Interviewer: What surface does this binder cover?

Designer: A patch of helices and loops, including the C-terminal tail, on a bacterial ribitol-5-phosphate cytidylyltransferase. The binder, an 88-residue minibinder, lays two helices across it. All structures and outcomes here are computed, so they are plausible but unconfirmed by measurement.

Interviewer: The target sequence is: MVTALVLSGGSGTRMGMDIPKQYIKVNGRTVISYCLERFFAHIMVDAVQIVADEVWREMILETVKHLCQTVDKGALDGNMSESDTAYRESVGKFRGFSAPGRTRQHSILNGLNDIRKYAGDSDYVLVHDAARPFVSFSLIAECIEAVKGHDGVLPALPMKDTVYISGDDMRVSSLLDRSRIFAGQAPELFVLGKYYEANRALLPDSIFKINGSTEPAVMAGMDIAMIPGDERNFKITTAADLERFREIVQKGRCMI

The starting binder is: GVEKVIGEVRGTIYVILSQFIALLMILGRVEGIVKNKEKYSKEEFLEYTNYEIDFMWVIVEEIPKNKEKLERLIEELREEIKKAAANS

Co-folded model of the target and the binder:
């Protein structure tokens, strides 16, 4: 069983925006709707769990209903229909919301606690950022295929620029061999039971110092396979990223 | 060996199936908008249907790459079967 854990829990004030970026609408649809469509349509994804602040859950639920609507009742009213087997199967994947934590990694642990109510320790969790709208069907499938014989899978891109180490003084202190340095991407796939215990071991305090989803797995000695990432699978973190997203989506409209 | 290639063939077939499932979900949304067109202004109706059509194009543009991958994997499967037969 594969569960997608979608992280949409921008609960901190440090974002500096009125609306978290995953809820911004572009071409009439929220940023989060793009990755959700992929997970709901993917034949290899059995369940979807979403970490989201309480205030956004109704909006996300309406997004899920819209993505999976039927033709029978004008699903824009928010009512569900039983008239379409593909629709019912897609909505049946949604398993509910998890509470955000104080940090991204704490939110992941909260999601894992909820997933373990319906999934076993030998099942898989696919951890993804709501702000990565262009996750491909192929990348999801490659994660799932590559995990065989391993404890998890990390998509990663090689570093293109020279990487330097600096201390707190903002001076170059050393070099790194960039040929051995990779930038990790979501989605990341883990064996649920091992990944849950890896995160639990970081309580009460160490979990708040984690910067990447794969760090707890590495710290626990889990066997993580690396696969090629996808440059199109960028995370929206800046206004420039959002503009890049708008341009990509609008490119297909020039034929209309 | 052959077992690995079988897995890759199956995975690629599942990707293509997932692309068609997404197209059907998008089409269902377009049908919903059309059936309820009186609930939209003319501008909203065109805007919302055009966005759904644009997403169909994004998916359609990726299908040929997966077809080409599947073709290569089918050739690899034949070669791996030949190797397995020669080793019996």
């Amino acid at each position: 069983m594969v569960t997608a854990l979608v992280l949409s829990g921008g609960s901190g004030t440090r974002m500096g925006m009125d609306i978290p970026k995953q809820y911004i609408k572009v071409n009439g649809r929220t940023v989060i709707s793009y990755c959700l469509e992929r997970f709901f349509a993917h034949i290899m994804v059995d369940a979807v769990q979403i970490v989201a602040d309480e205030v956004w859950r109704e909006m996300i639920l309406e997004t899920v209903k819209h993505l999976c609507q039927t033709v029978d009742k004008g699903a824009l009213d928010g009512n569900m229909s039983e008239s379409d087997t593909a629709y019912r199967e897609s909505v049946g994947k949604f398993r509910g919301f998890s509470a955000p934590g104080r940090t991204r990694q704490h939110s992941i642990l909260n999601g894992l606690n909820d997933i373990r109510k319906y999934a076993g320790d030998s099942d898989y969790v696919l951890v993804h950022d709501a702000a990565r709208p262009f996750v491909s069907f192929s990348l999801i499938a490659e994660c799932i295929e590559a995990v065989k014989g391993h404890d998890g899978v990390l998509p990663a891109l090689p570093m293109k620029d020279t990487v330097y180490i600096s201390g707190d003084d903002m001076r170059v202190s050393s070099l790194l061999d960039r040929s051995r340095i990779f930038a990790g991407q979501a989605p990341e796939l883990f064996v649920l039971g091992k990944y849950y215990e890896a995160n639990r071991a970081l309580l009460p305090d160490s979990i708040f110092k984690i910067n990447g989803s794969t760090e707890p797995a590495v710290m626990a000695g889990m066997d993580i396979a690396m696969i090629p990432g996808d440059e199109r699978n960028f995370k929206i973190t800046t206004a420039a990223d959002l503009e890049r997203f708008r341009e990509i989506v609008q490119k297909g409209r020039c034929m209309i | 060996g052959v077992e690995k290639v079988i897995g890759e063939v199956r995975g690629t077939i599942y990707v293509i199936l997932s692309q068609f499932i997404a197209l059907l979900m998008i089409l269902g949304r377009v049908e919903g908008i059309v059936k309820n067109k009186e609930k939209y202004s003319k501008e909203e109706f065109l805007e919302y249907t055009n966005y759904e059509i644009d997403f169909m194009w994004v998916i359609v543009e990726e299908i040929p790459k997966n077809k080409e991958k599947l073709e290569r994997l089918i050739e690899e499967l034949r070669e791996e079967i030949k190797k397995a037969a020669a080793n019996s």

What comes of changing V to M at position 15 of the binder?

Designer: That variant is predicted to bind far more weakly. V15, in the first helix, rests against the target's F137 and S138, and M reaches the same pair, while the binder's F55 adds a contact with target C254. With no partner lost, the contacts don't explain the drop, though a long side chain may fit poorly here.

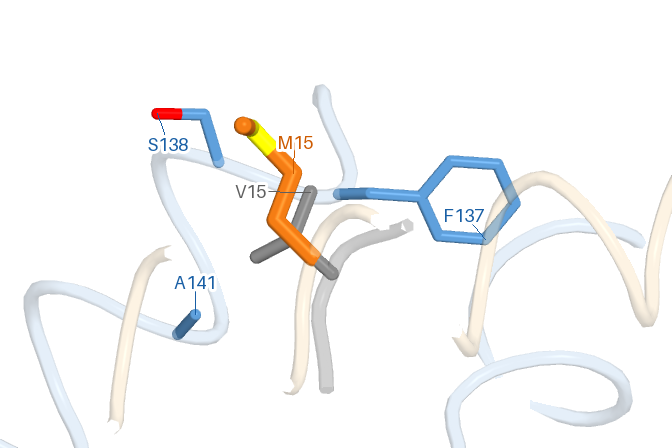
V to M at position 15, with the old side chain gray, the new one orange, and target residues F137, S138 and A141 blue. Here and below, any dashes link polar atoms that lie close in one sampled model; a bond that most other predictions lack is treated as absent in the text.

Interviewer: What about S to W at position 18, Y to T at 51 and F to E at 55?

Designer: It is far inferior to the start by the score, and the binder cannot be placed reliably. S18 had nestled against target H42 and F137 and hydrogen-bonded to the backbone of I43. On the second helix, Y51 had bonded to target N27, and F55 had covered target R29, Y34 and V249. Bulky W in a snug polar site is a plausible cause, but no change is isolated.

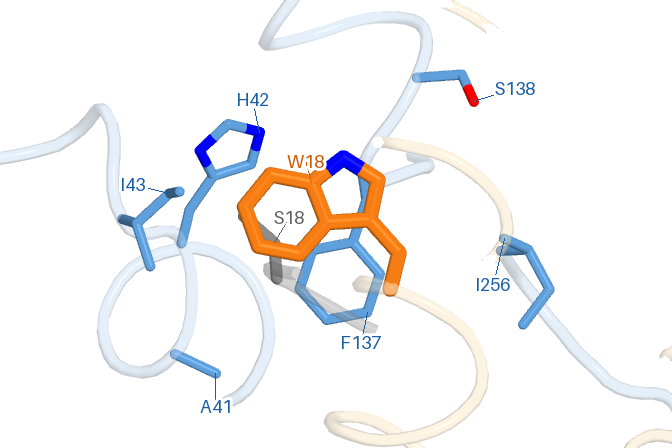
S to W at position 18, near target H42, I43 and F137.

Interviewer: And V to K at position 15?

Designer: Predicted binding is far weaker than at the start, with no dependable pose. K probably suits V's place against target F137 and S138 poorly, since it is long and its charge is costly to bury.

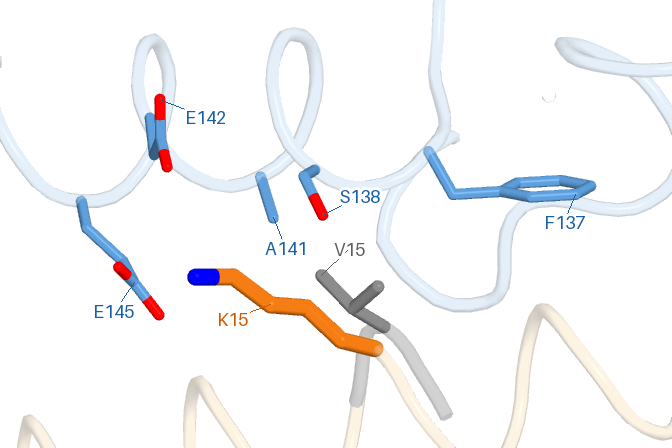
V to K at position 15, with target F137, S138, A141, E142 and E145.

Interviewer: How do Q to R at position 19, I to V at 21 and R to K at 29 fare?

Designer: By the score, they are inferior to the start. On the first helix, R19 keeps Q's contact with target F137 and adds a hydrogen bond to the backbone of target I256. V21 still meets target A41, and the binder's M25 gains target L67. But the binder's R29 had a salt bridge to target E37, contacts with H66 and L67, and a bond to L67's backbone. K loses all of these while staying near the like charge of the target's own R29. That suggests R's broad, branched tip supplies more than charge, although the other changes may contribute.

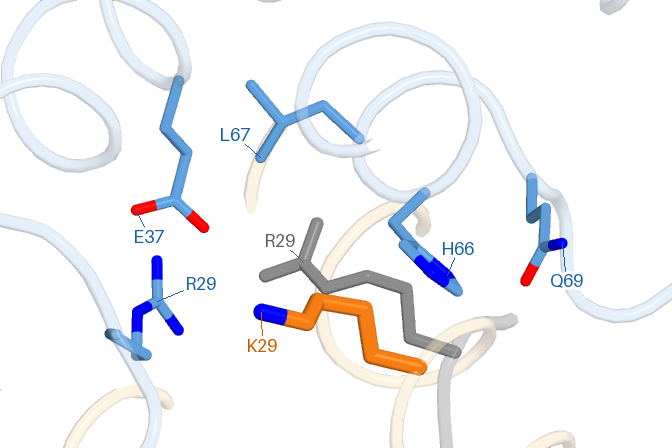
R to K at binder position 29, among target R29, E37, H66 and L67.

Interviewer: Take L to Y at position 17, M to T at 25 and Y to H at 51.

Designer: This variant is predicted to bind more weakly than the start. Positions 17 and 25 keep their target partners, I43 and A41. H51 leaves target N27 to hydrogen-bond with R29 and E37 and lean on Y34. The whole binder shifts: its Y14, V15 and S18 lose target I43, F137 and H42 respectively, and its E52 nears the like-charged target E37. Binder V15 does gain target A141, and binder E47 bonds to the backbone of target G28, but these gains apparently don't compensate.

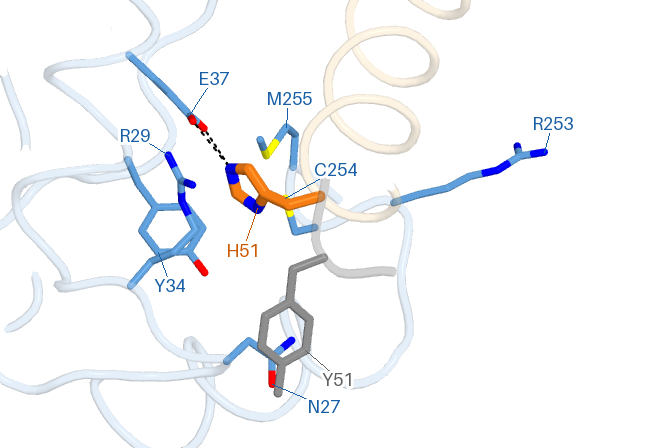
Y to H at position 51, with target N27, R29, Y34 and E37.

Interviewer: What does F to M at position 55 do?

Designer: It is about level with the start by the score and isn't kept. F lay against target R29, Y34 and V249, whereas M only grazes R29, E37 and R38. The aromatic ring therefore seems dispensable.

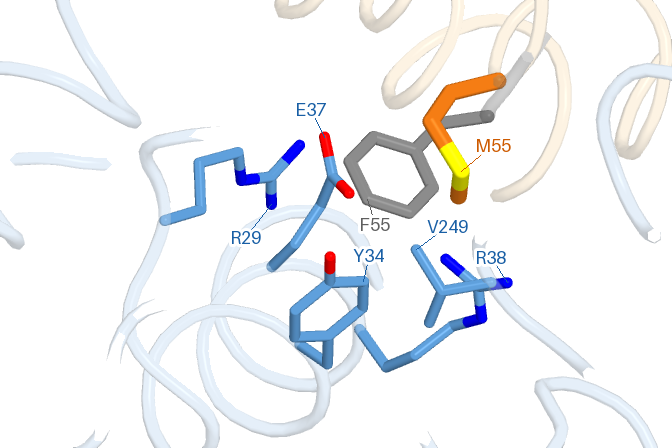
F to M at position 55, near target R29, Y34, E37, R38 and V249.

Interviewer: And V to I at position 15?

Designer: The prediction is weaker binding than the start. I retains target F137 and S138 and also reaches A141. An added contact need not help, and here the extra carbon may crowd the site.

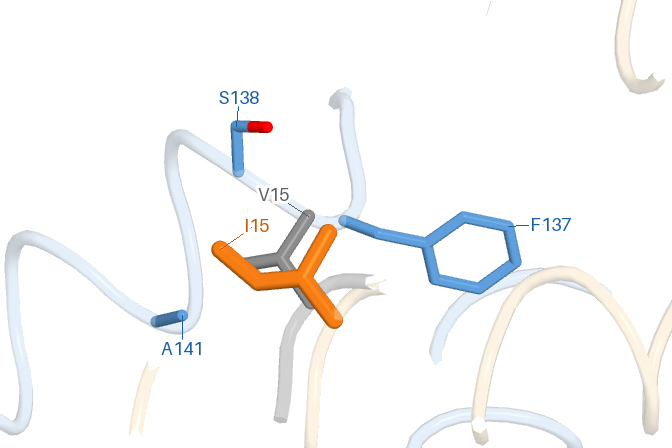
V to I at position 15, beside target F137, S138 and A141.

Interviewer: And V to T at position 15?

Designer: It is predicted to bind more tightly and becomes the best design so far. T touches target F137 and S138 as V did, and the binder's R10 gains a salt bridge to target E145. T is about the size of V, while M, K and I are all larger. I infer that space is limited, and that a hydroxyl suits the partly polar surroundings of target S138.

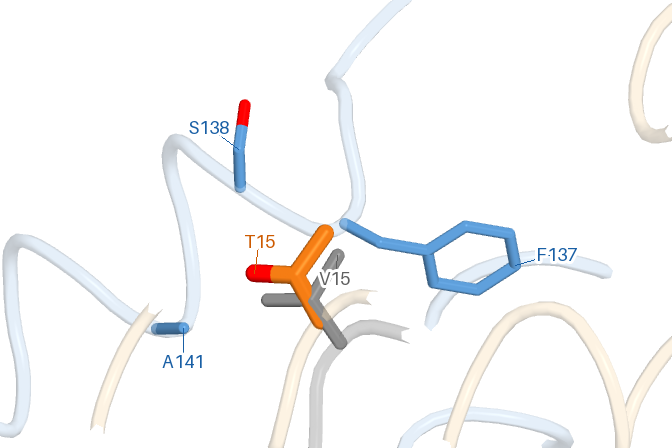
V to T at position 15, beside target F137, S138 and A141.

Interviewer: With T15 carried forward, what of Q to M at position 19, G to D at 32 and F to Q at 55?

Designer: Predicted binding is essentially unchanged, so none is kept. M19 stays on target F137, and D32, in the first helix, reaches target Q69 where G had no stable partner. F55, which lies on target E37 and R38 in the best design so far, gives way to a Q that meets target C254. The binder's E52 loses its salt bridge to target R29, so gains and losses may cancel.

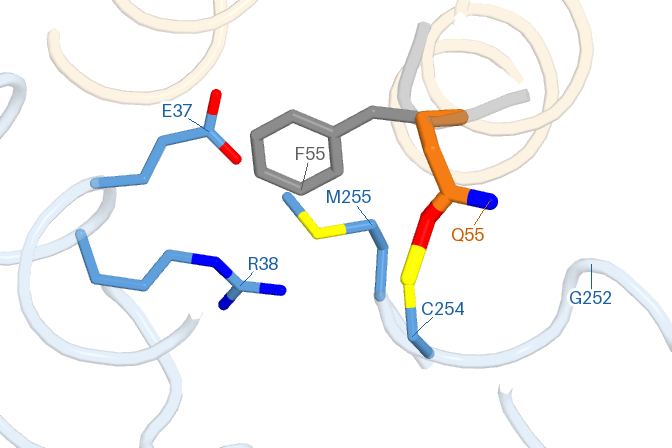
F to Q at position 55, with target E37, R38 and C254.

Interviewer: How about Y to G at position 14, F to E at 55 and W to K at 57?

Designer: This variant is superior by the score, and all three changes join T15 in the best design so far. Y14 lay on target I43 and M44, a loop that G only brushes. E55 gives up target E37 and R38, and position 57 has no lasting contact either way. Elsewhere, binder S18 gains a hydrogen bond to target H42, M25 reaches target L67, and Y51 trades target R29 for V249, while E52 loses its salt bridge. Shedding large rings may let the helices settle differently, but no single change can take the credit.

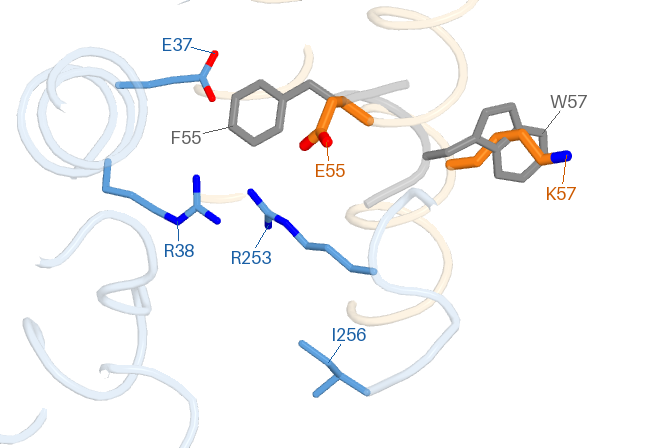
F to E at position 55 and W to K at 57, with target E37, R38, R253 and I256.

Interviewer: What happens with Q to T at position 19?

Designer: The score hardly moves, and Q stays. The shorter T only skims target F137, and the binder's Y51 loses its hydrogen bond to target Y34 and its contact with V249. Those interactions appear not to be decisive.

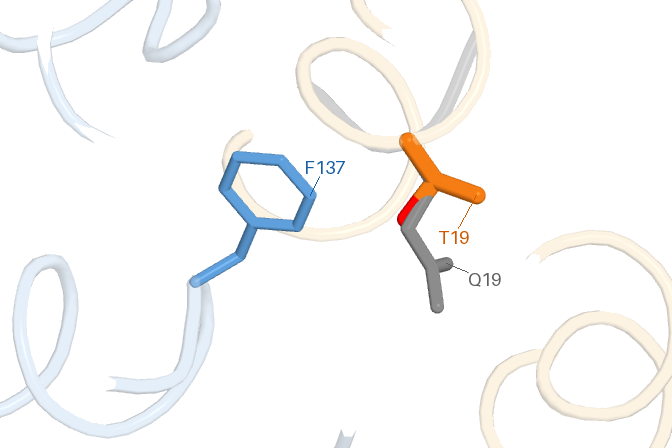
Q to T at position 19, next to target F137.

Interviewer: Consider Q to H at position 19, L to K at 24 and R to Q at 29.

Designer: Binding is predicted to be far weaker than for the best design so far, and no trustworthy pose emerges. Q19 had rested on target F137, and L24 had grazed target T70. The binder's R29 had lain along target H66 and L67 and formed a salt bridge with E37, which neutral Q cannot do. This again points toward position 29, without separating it from the other changes.

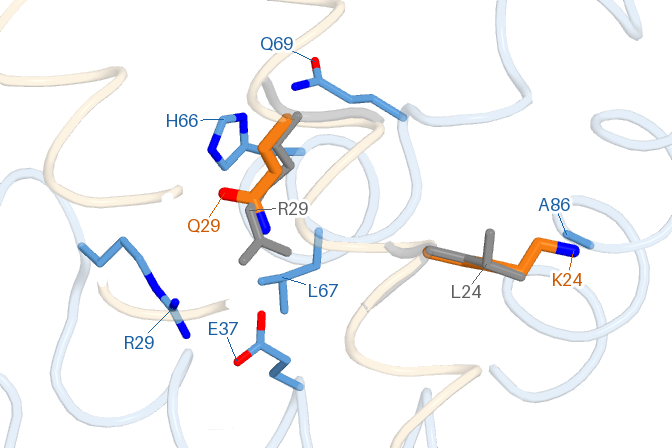
R to Q at position 29 and L to K at 24, overlaid on the earlier design's pose near target E37, H66, L67 and A86.

Interviewer: What about L to Y at position 24, M to G at 25 and I to A at 26?

Designer: It roughly ties the best design so far by the score and is set aside. All three first-helix positions lose touch with the target. L24 and I26 had only brushed target T70 and E37, but M25 had sat among target F40, A41, L67 and C68. Meanwhile, binder R29 bonds to the backbone of target L67, E47 meets target N27, and Y51 moves from target N27, Y34 and V249 to R29. The contacts don't clearly explain why losing M25 costs so little.

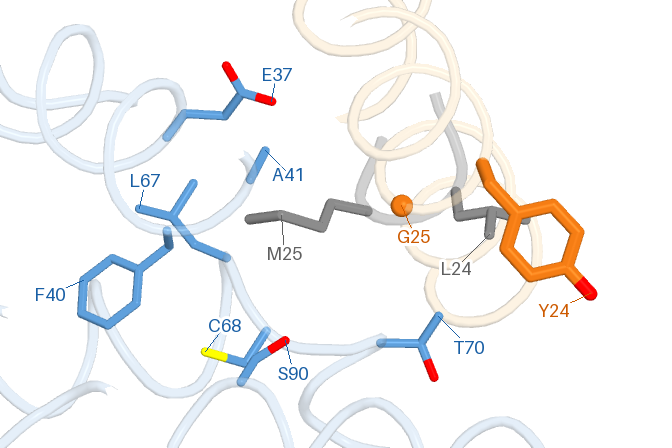
M to G at position 25 and L to Y at 24, with target F40, A41, L67, C68 and T70.

Interviewer: And G to Y at position 14, Q to N at 19 and I to T at 26?

Designer: By the score, that is far inferior to the best design so far. Y14 regains target I43 and M44, but binder S18 loses its bond to target H42 and M25 loses target L67. N19 scarcely reaches target F137, and T26 grazes target E37 as I did. Both lost interactions had appeared in the variant that introduced G14, so a large ring here may hinder the first helix's seating, though the other changes could share the blame.

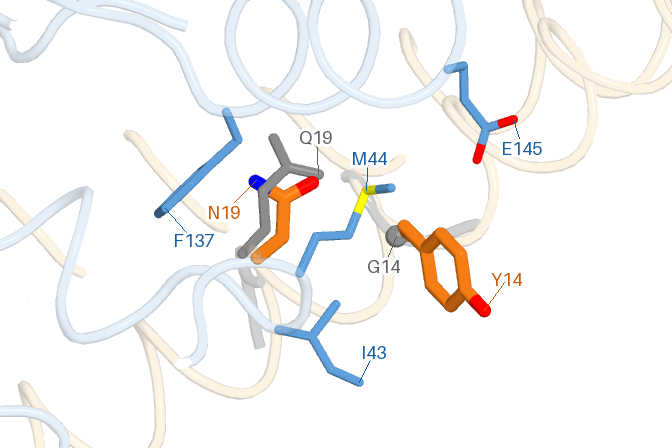
G to Y at position 14 and Q to N at 19, with target I43, M44 and F137.

Interviewer: How do Q to M at position 19, Y to F at 51 and E to Q at 55 fare?

Designer: The variant is predicted to bind more tightly, and all three are kept. M19 rests on target F137 as Q did, offering the ring a more hydrophobic partner. F51, lacking Y's hydroxyl, loses the hydrogen bond to target Y34 and the contact with N27, but stays against Y34 and V249 and adds C254. Q55 meets target C254 and M255, where E had no stable partner. M19 and Q55 brought no gain earlier, which hints at F51, but that variant had a different background and included D32.

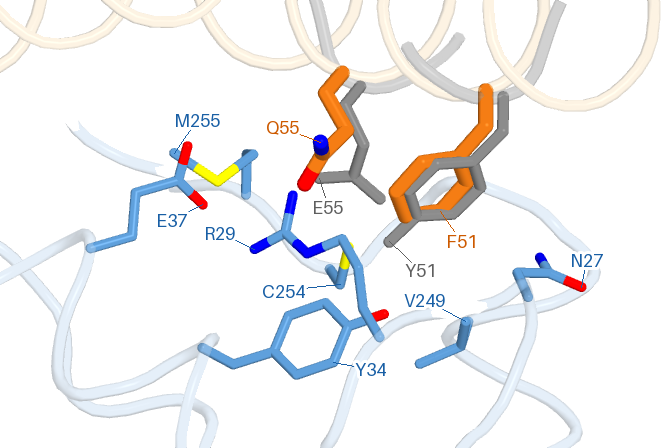
Y to F at position 51 and E to Q at 55, with target N27, Y34, V249, C254 and M255.

Interviewer: Which design is best overall?

Designer: The one carrying G14, T15, M19, F51, Q55 and K57. It is predicted to bind far more tightly than the start, with a confidently modelled interface. Its sequence is: GVEKVIGEVRGTIGTILSMFIALLMILGRVEGIVKNKEKYSKEEFLEYTNFEIDQMKVIVEEIPKNKEKLERLIEELREEIKKAAANS

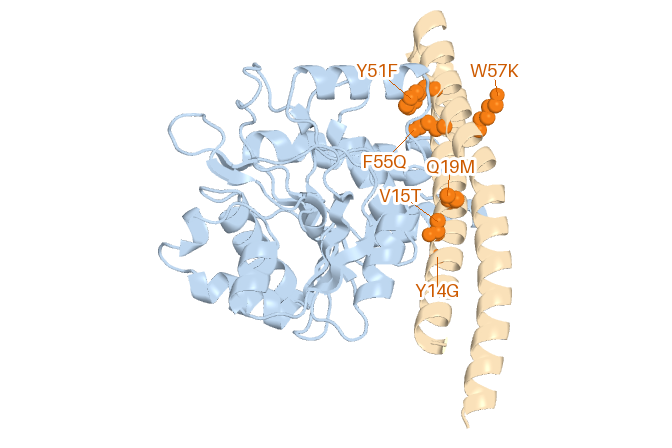
The final complex, with the target pale blue, the binder pale orange, and side chains that differ from the start as orange spheres.

Interviewer: So what does this target want from a binder?

Designer: On the binder's first helix, the predictions favor a compact T15 against target F137 and S138, the clearest lesson because it comes from single changes. They also favor a small hydrogen-bonding S18 at target H42 and I43, and R29 reaching target E37, H66 and L67, though that evidence comes from combined changes. The binder's hydrophobic L17, M19, I21, A22 and M25 cover target I43, F137 and A41, with M25 apparently replaceable. Its R10 and K69 form salt bridges with target E145 and E142.

On the second helix, the favored design sets an aromatic F51 against target Y34, V249 and C254, and uncharged Q55, V58 and I59 along the target's tail. Position 55 tolerates several side chains. The predictions argue against anything larger than V at position 15 and, less certainly, against bulky rings at 14 or 18 and against replacing the binder's R29.